Researcher: A tryptophan, one helical turn from a glutamate, marks the site on our target, a 4'-phosphopantetheinyl transferase domain-containing protein from an unclassified Gilvibacter.

The target sequence: MIGNDVVDLTISEFKSEQRFWRYANKMCSASEQAQFGVFEARDISIWRFWSLKEAAFKAAVRLGYAEDFSPSRTQVVLLDNTQSKISLGDLEFLGISELSGDCLYAEVRHCSAALKKVSRRSADNPRAIEYKGCLPYVSMGRDTLYPASLSHHGKYYRLIYWSA

The starting 82-residue minibinder: GFDLDDFLSAFFRSSFSSLFDVLSGKFPDPNELNDASVYSRFKWAVKQMTDEEFEEFLKFLEKNGLYKKLPKRYREVIEKRR

The two are predicted to dock like this:
Amino acid sequence: MIGNDVVDLTISEFKSEQRFWRYANKMCSASEQAQFGVFEARDISIWRFWSLKEAAFKAAVRLGYAEDFSPSRTQVVLLDNTQSKISLGDLEFLGISELSGDCLYAEVRHCSAALKKVSRRSADNPRAIEYKGCLPYVSMGRDTLYPASLSHHGKYYRLIYWSA
Amino acid sequence: GFDLDDFLSAFFRSSFSSLFDVLSGKFPDPNELNDASVYSRFKWAVKQMTDEEFEEFLKFLEKNGLYKKLPKRYREVIEKRR
Repeated sequence: MIGNDVVDLTISEFKSEQRFWRYANKMCSASEQAQFGVFEARDISIWRFWSLKEAAFKAAVRLGYAEDFSPSRTQVVLLDNTQSKISLGDLEFLGISELSGDCLYAEVRHCSAALKKVSRRSADNPRAIEYKGCLPYVSMGRDTLYPASLSHHGKYYRLIYWSA
Repeated sequence: GFDLDDFLSAFFRSSFSSLFDVLSGKFPDPNELNDASVYSRFKWAVKQMTDEEFEEFLKFLEKNGLYKKLPKRYREVIEKRR
């Protein structure tokens, strides 16, 4: 199962030092905060943790995770400036995240075989999305629905789906 | 003047990005508000607000005509907080 999240850094600035730390304390553990600034500027680090936690939650919900979103229940360890390990309850994820200009983008995966079949779309060529219950799918015709994850923020749009 | 973007951190804007993109018409698929992750993040973000942030959030929704556009379960989250 997969999940993603995109952050437009041009509209993601904190207004003050107090605001930054208030939200860092709600979003990240002390051990995660110790990784702020190690691979990139502090204000980018917080968004990398956030995007990985949101992406992981999307994947977890697909796997039957029943609890509400809570970044404090999600633990992230950055392995380098791209790769991470994420845990949420009994679920483990591998994360990939990239900064390109002002776009911070994260994808997570639970099963290694699943990521071999991931397709990616931008705003210029979106796919129709259907909801089955509360979960998104891409329709590819012939009544085939592929599990999907959509994220958009500011000027960025990222759609991925598991096209097995 | 003082508005939501200046008052609330960029964090809340990110948490609500799907919601506001749909409600403003920037992203025209309202079915995105059915997404479990969008709803769950909305609940979490509202819970994180101070009373001052929540009042400013309510003023923003009313000023921009957004409260009436919210699906019922999103409005219920707001009303439980009141």

Modeller: All structures and binding effects here are computed, not measured. Mutations are always in the binder, and the residues it touches are the target's.

Researcher: Round 1 makes S18Q and R41F. Binder S18 grazes target H152, while R41, in helix 3, forms a salt bridge with E54 and touches F69, near the positive K58. Is predicted binding diminished?

Modeller: No, it is enhanced, and this becomes the current lead. Q18 rests against H152, and F41 lies among target E54, F57, K58 and F69. Aromatic packing and relief of charge repulsion may help, as may the glutamine.

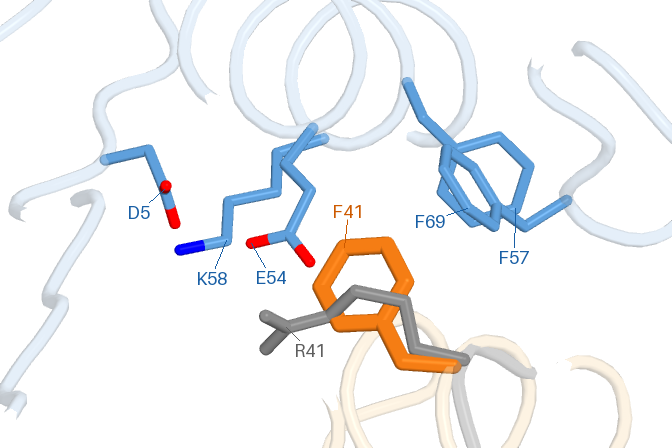
R41F, with the old side chain gray, the new one orange, and target residues including E54, F57, K58 and F69 blue. In every panel, a dashed line is a polar contact in that particular model; the text counts only contacts that most of the models share.

Researcher: Round 2 makes S15G and F27L. S15 skims target W50 and E54, and the loop residue F27 covers H152 and Y157. Is this variant predicted to bind worse than the current lead?

Modeller: Yes, worse, so it is dropped. L27 keeps H152 but loses Y157, and glycine may loosen the binder's first helix.

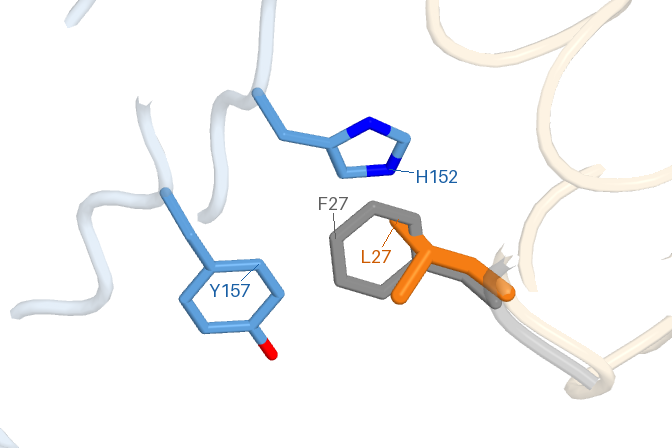
F27L beside target H152 and Y157.

Researcher: Round 3 pairs F27L with F11I. F11, in helix 1, nestles against target Y23, M27 and W50. Would binding suffer?

Modeller: Yes, it is predicted to suffer, and the lead stays. Both new side chains keep the old partners, so the contacts don't explain it. F27L is common to both setbacks, though isoleucine also suits helices less well.

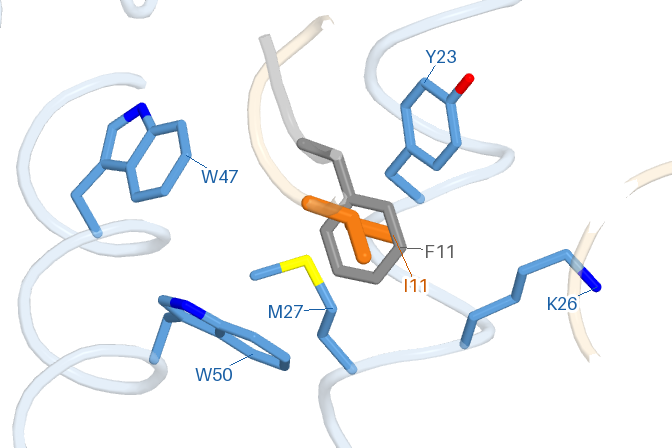
F11I among target Y23, M27 and W50.

Researcher: Round 4 makes F27Q and E32D. F27 meets target H152 and Y157; E32, in helix 2, touches L150 and hydrogen-bonds to H152. True or false: these would boost affinity.

Modeller: False; predicted affinity goes down, and neither is kept. Q27 loses Y157, and the shorter D32 bonds to target Y131 instead. Both may loosen the hold around H152.

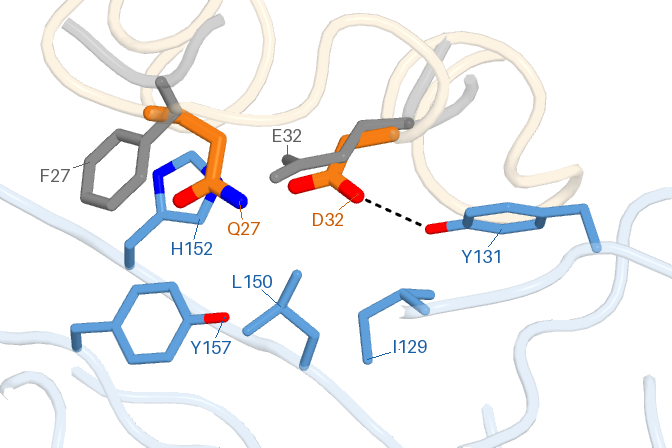
E32D and F27Q near target Y131, L150, H152 and Y157.

Researcher: Round 5 makes S14K, F27M and T50D. S14 touches target W47 and hydrogen-bonds to W50, F27 covers H152 and Y157, and T50 brushes R22. Would these raise or lower binding?

Modeller: Raise it, the prediction says, and all three join the current lead. K14 runs past target V7, W47, W50 and H153 and forms salt bridges with D5 and E54. Lysine plausibly suits this spot, with its hydrocarbon stem against the rings and its charge by the acids. Binder M27 keeps both partners and D50 pairs with R22, so the credit may be shared.

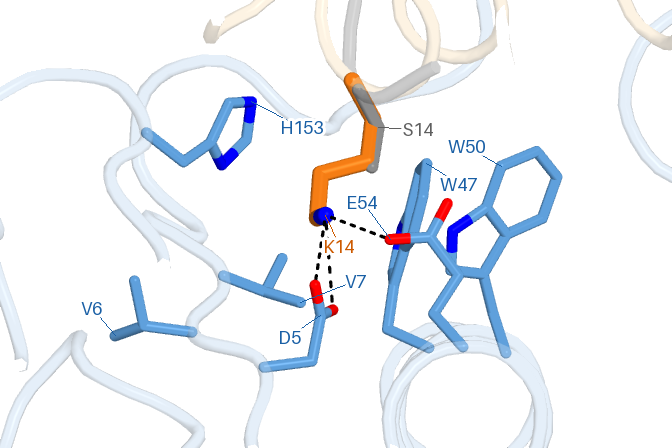
S14K among target D5, W47, W50, E54 and H153.

Researcher: Round 6 makes N31D and K43N. N31 leans on target Y131, and K43 forms a salt bridge with D68. Is binding diminished?

Modeller: No, predicted binding is about the same, and the lead stays. D31 still meets Y131, while N43 has no lasting partner, suggesting that the D68 bridge adds little.

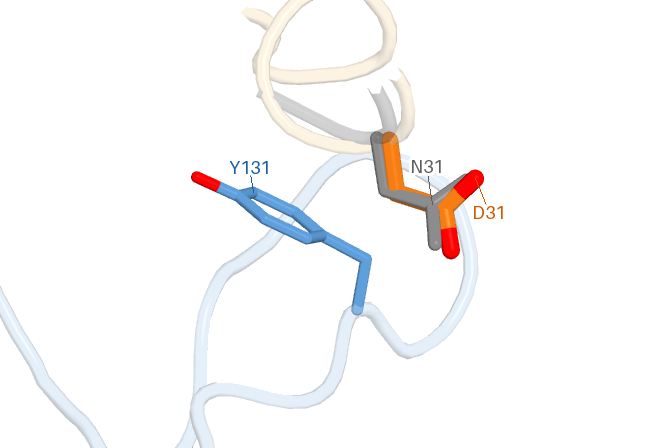
N31D beside target Y131.

Researcher: Round 7 makes F11W, E32M and R73V. F11 sits against target Y23, M27 and W50, E32 engages L150 and H152, and R73 just reaches C134. Is this variant worse at binding?

Modeller: Yes, it is predicted to be far worse and is discarded. W11 loses W50, M32 trades H152 for Y131, and V73 makes no stable contact. Tryptophan may be too bulky here, and methionine cannot replace glutamate's hydrogen bond.

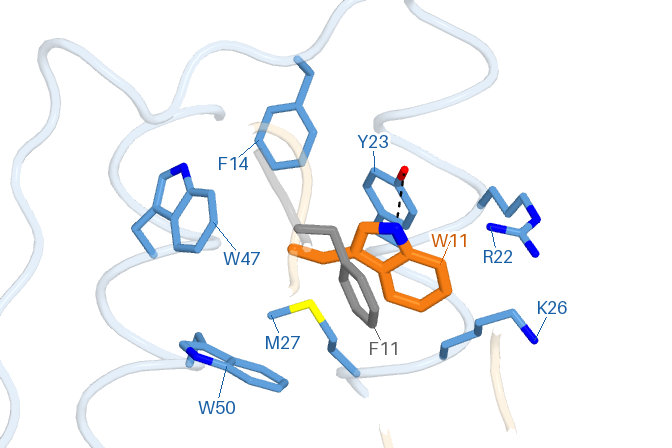
F11W among target Y23, M27, W47 and W50.

Researcher: Round 8 makes S9E and S37R. The loop residue S9 grazes target Y23, and S37, in helix 3, contacts F57 and K58. Would binding suffer?

Modeller: Yes, modelled binding suffers, so the lead stands. Yet E9 gains a salt bridge with target R19, and R37 extends to V61, L135 and P136. R37 also nears target R62, and that repulsion may outweigh the gains.

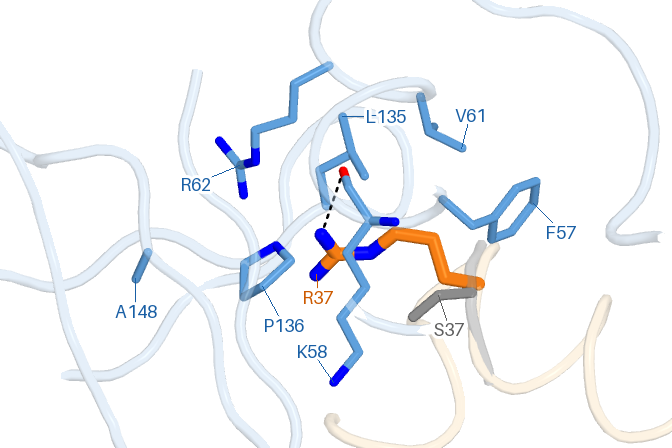
S37R near target F57, K58, V61 and R62.

Researcher: Round 9 makes S9G and F12Y. Both old residues meet target Y23, S9 only faintly. True or false: affinity would rise.

Modeller: False; computed affinity stays about level, and neither is kept. G9 loses contact, while Y12 still lies against Y23, its hydroxyl apparently adding little.

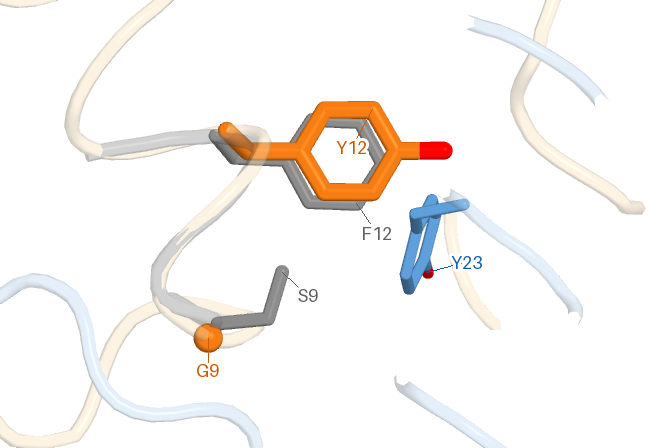
F12Y and S9G beside target Y23.

Researcher: Round 10 makes S15W, S40W and F41R. S15 skims target W50, S40 touches F57 and bonds to the F69 backbone, and F41 contacts E54, F57, K58 and F69. Would binding rise or fall?

Modeller: Neither; it is expected to be roughly unchanged, and the lead stays. W15 reaches target Y23, M27 and W50, and W40 meets F57 and D68 without the backbone bond. R41 pairs with E54, while binder K14 loses that bridge. Gains and losses may cancel.

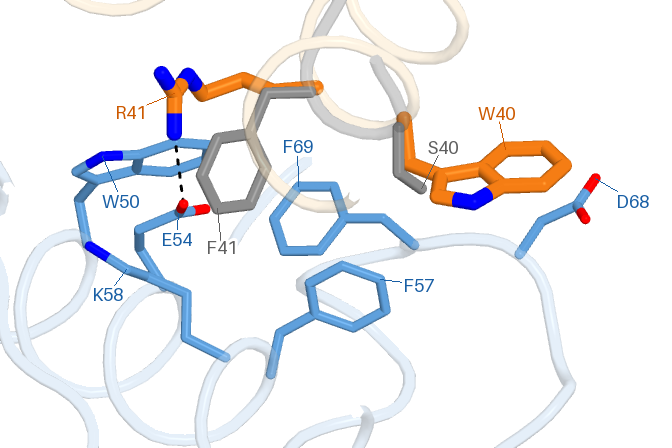
F41R and S40W near target W50, E54, F57 and D68.

Researcher: Round 11 makes F11L and D21S. F11 touches target Y23, M27 and W50, and D21 hydrogen-bonds to H152. Is binding diminished?

Modeller: No, it is predicted to be essentially undiminished, though neither is adopted. L11 keeps those partners and adds target K26, and S21 still bonds to H152. Position 11 seems not to require a ring.

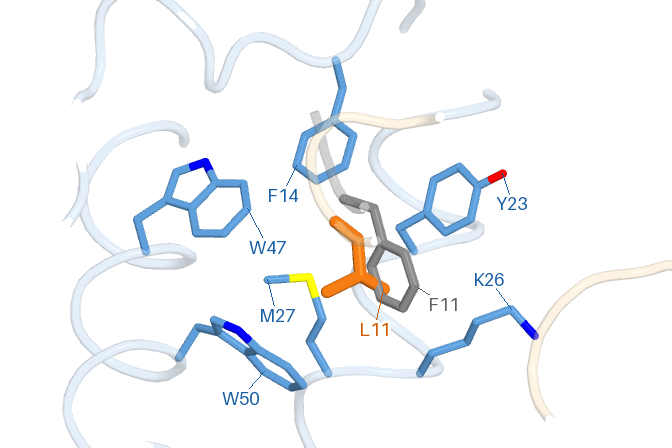
F11L among target Y23, K26, M27 and W50.

Researcher: Round 12 makes F12Y and Q18T. F12 rests on target Y23, and Q18 on H152. Is this variant worse than the current lead?

Modeller: No, predicted binding is about equivalent, and the lead holds. Each replacement keeps its partner, probably because one remains aromatic and the other polar.

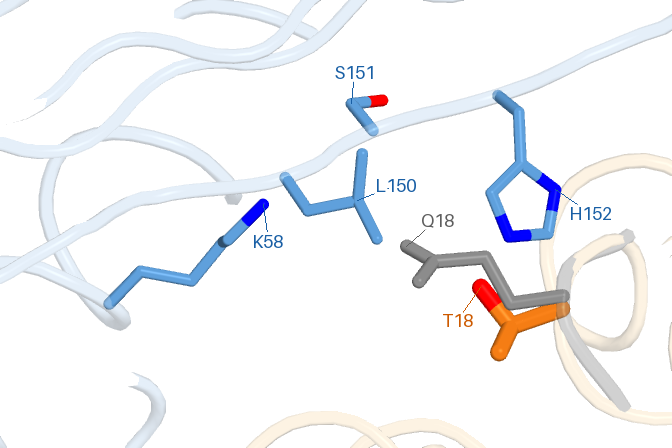
Q18T near target L150, S151 and H152.

Researcher: Round 13 makes R13V, Q18L and S40Y. R13 and S40 hydrogen-bond to the target backbone at I11 and F69 respectively, and Q18 touches H152. Would binding suffer?

Modeller: Yes, it is expected to, and all are dropped. V13 loses contact, L18 scarcely reaches H152, and Y40 lies against F57 and D68 without serine's bond. Losing both backbone hydrogen bonds is a plausible cause, as is the broken bridge from binder D50 to target R22.

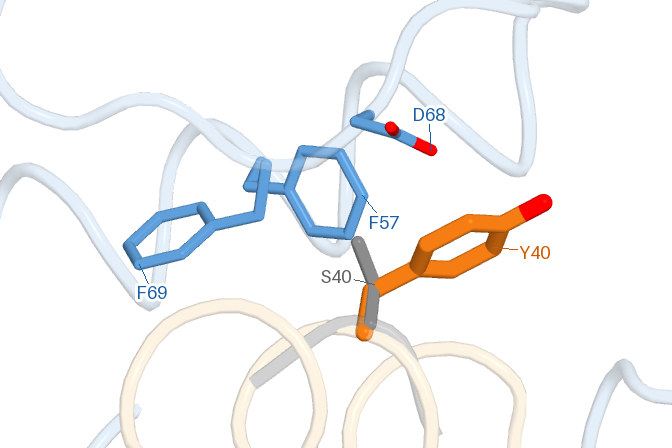
S40Y beside target F57, D68 and F69.

Researcher: Round 14 makes A10S, D35E and R73F. A10 contacts target S12 and W47, D35 touches Y131, and R73 brushes C134. True or false: these would boost affinity.

Modeller: False; predicted affinity stays about level, so the lead remains. S10 adds a bond to the target's E13 backbone, E35 adds P136, and F73 finds no regular partner. The new hydrogen bond may merely replace one to water.

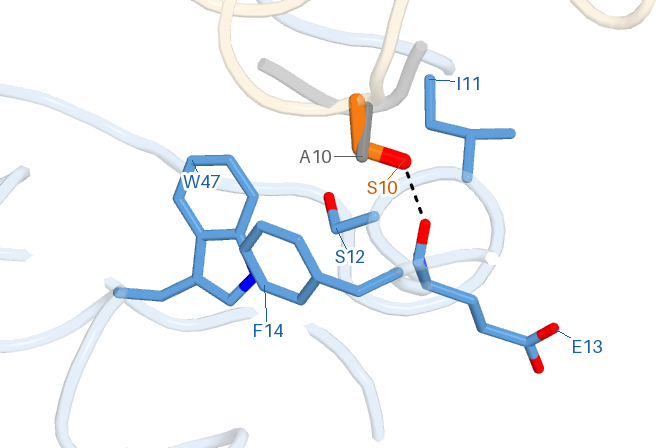
A10S near target S12, E13 and W47.

Researcher: Round 15 makes F11H and Q18I. F11 meets target Y23, M27 and W50, and Q18 meets H152. Would these raise or lower binding?

Modeller: Lower it, by the prediction, and neither is kept. H11 loses target M27, while I18 still touches H152. Histidine may be too polar for this hydrophobic patch, though isoleucine could contribute.

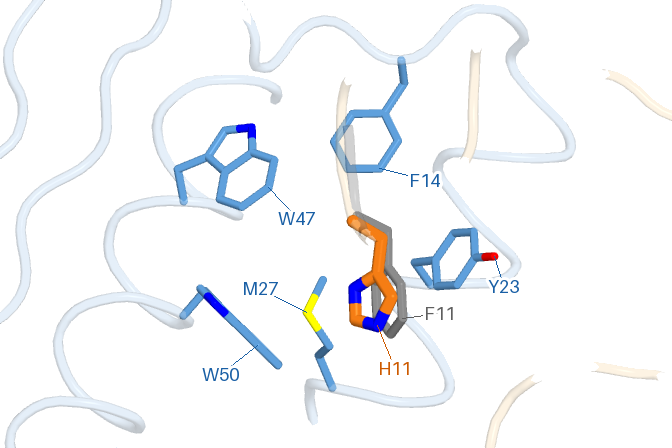
F11H among target Y23, M27 and W50.

Researcher: Round 16 makes S15A and F41K. S15 grazes target W50, and F41 lies among E54, F57, K58 and F69. Is binding diminished?

Modeller: No, computed binding holds roughly steady, and the lead is unchanged. A15 settles against W50, and K41 keeps F69 and forms a salt bridge with E54. These may offset the lost packing against F57 and K58.

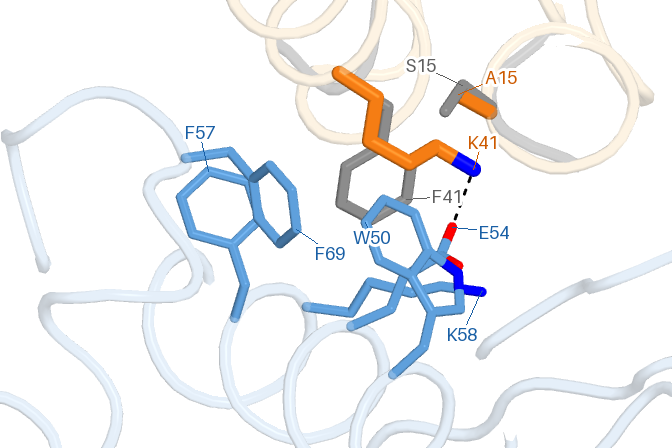
F41K and S15A near target W50, E54, F57 and F69.

Researcher: Round 17 makes Q18A, E32A and F41R. Q18 and E32 both engage target H152, E32 also touches L150, and F41 spans E54, F57, K58 and F69. Is this variant worse at binding?

Modeller: Yes, it is predicted to be worse and is set aside. Neither alanine reaches H152, and binder M27 loses it too. R41 bridges to E54 but sits near the positive K58. Since arginine is tolerated in round 10, uncovering H152 seems the likelier cause.

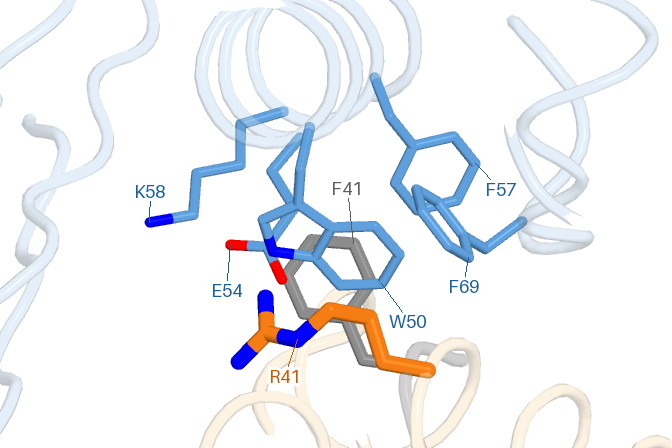
F41R among target E54, F57, K58 and F69.

Researcher: Round 18 makes K14S and Q18Y. K14 bridges target D5 and E54 alongside W47 and W50, and Q18 touches H152. Would binding suffer?

Modeller: Yes, predicted binding suffers greatly, and the lead stays. S14 offers only a hydrogen bond to W50. Y18 bonds to target Y131 and covers L150 and H152, where binder E32 loses its packing. Removing lysine's salt bridges probably costs much, but tyrosine may also crowd E32.

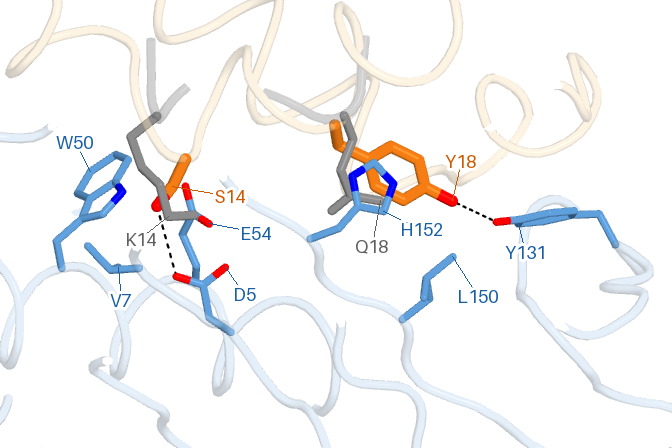
K14S and Q18Y near target D5, W50, E54, Y131 and H152.

Researcher: Which design is best overall?

Modeller: The predictions favor the round 5 design, carrying S14K, S18Q, F27M, R41F and T50D: GFDLDDFLSAFFRKSFSQLFDVLSGKMPDPNELNDASVYSFFKWAVKQMDDEEFEEFLKFLEKNGLYKKLPKRYREVIEKRR

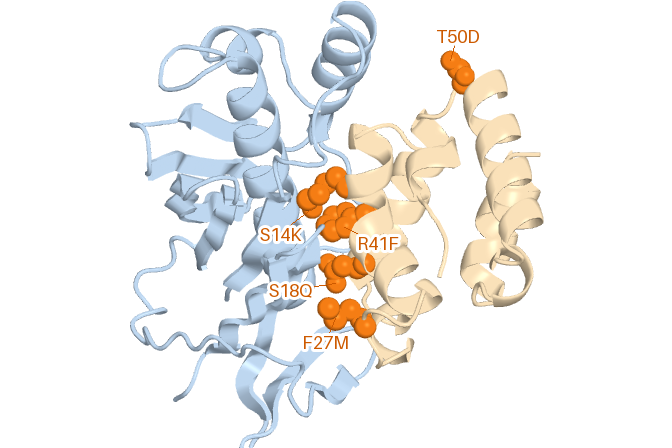
The final complex, with the target pale blue, the binder pale orange and side chains that differ from the start as orange spheres.

Researcher: What does this target want from a binder?

Modeller: The mutations come in groups, so individual roles are inferred. The predictions favor lysine at binder position 14, passing target W47 and W50 to reach D5 and E54. They favor surrounding target H152 with glutamate at 32, glutamine or threonine at 18, and methionine or phenylalanine at 27, which also reach Y157. At 11 they favor phenylalanine or leucine against target Y23, M27 and W50. Phenylalanine suits 41, although a positive side chain paired with E54 can match it in some combinations. Binder W44 also lies against target W50, F69 and P71, but is never varied.

They disfavor shortening 14 or 32, tryptophan or histidine at 11, leucine or glutamine at 27, arginine at 37 near target R62, and giving up the backbone bonds from 13 and 40 together. Extra contacts alone do not ensure better predicted binding.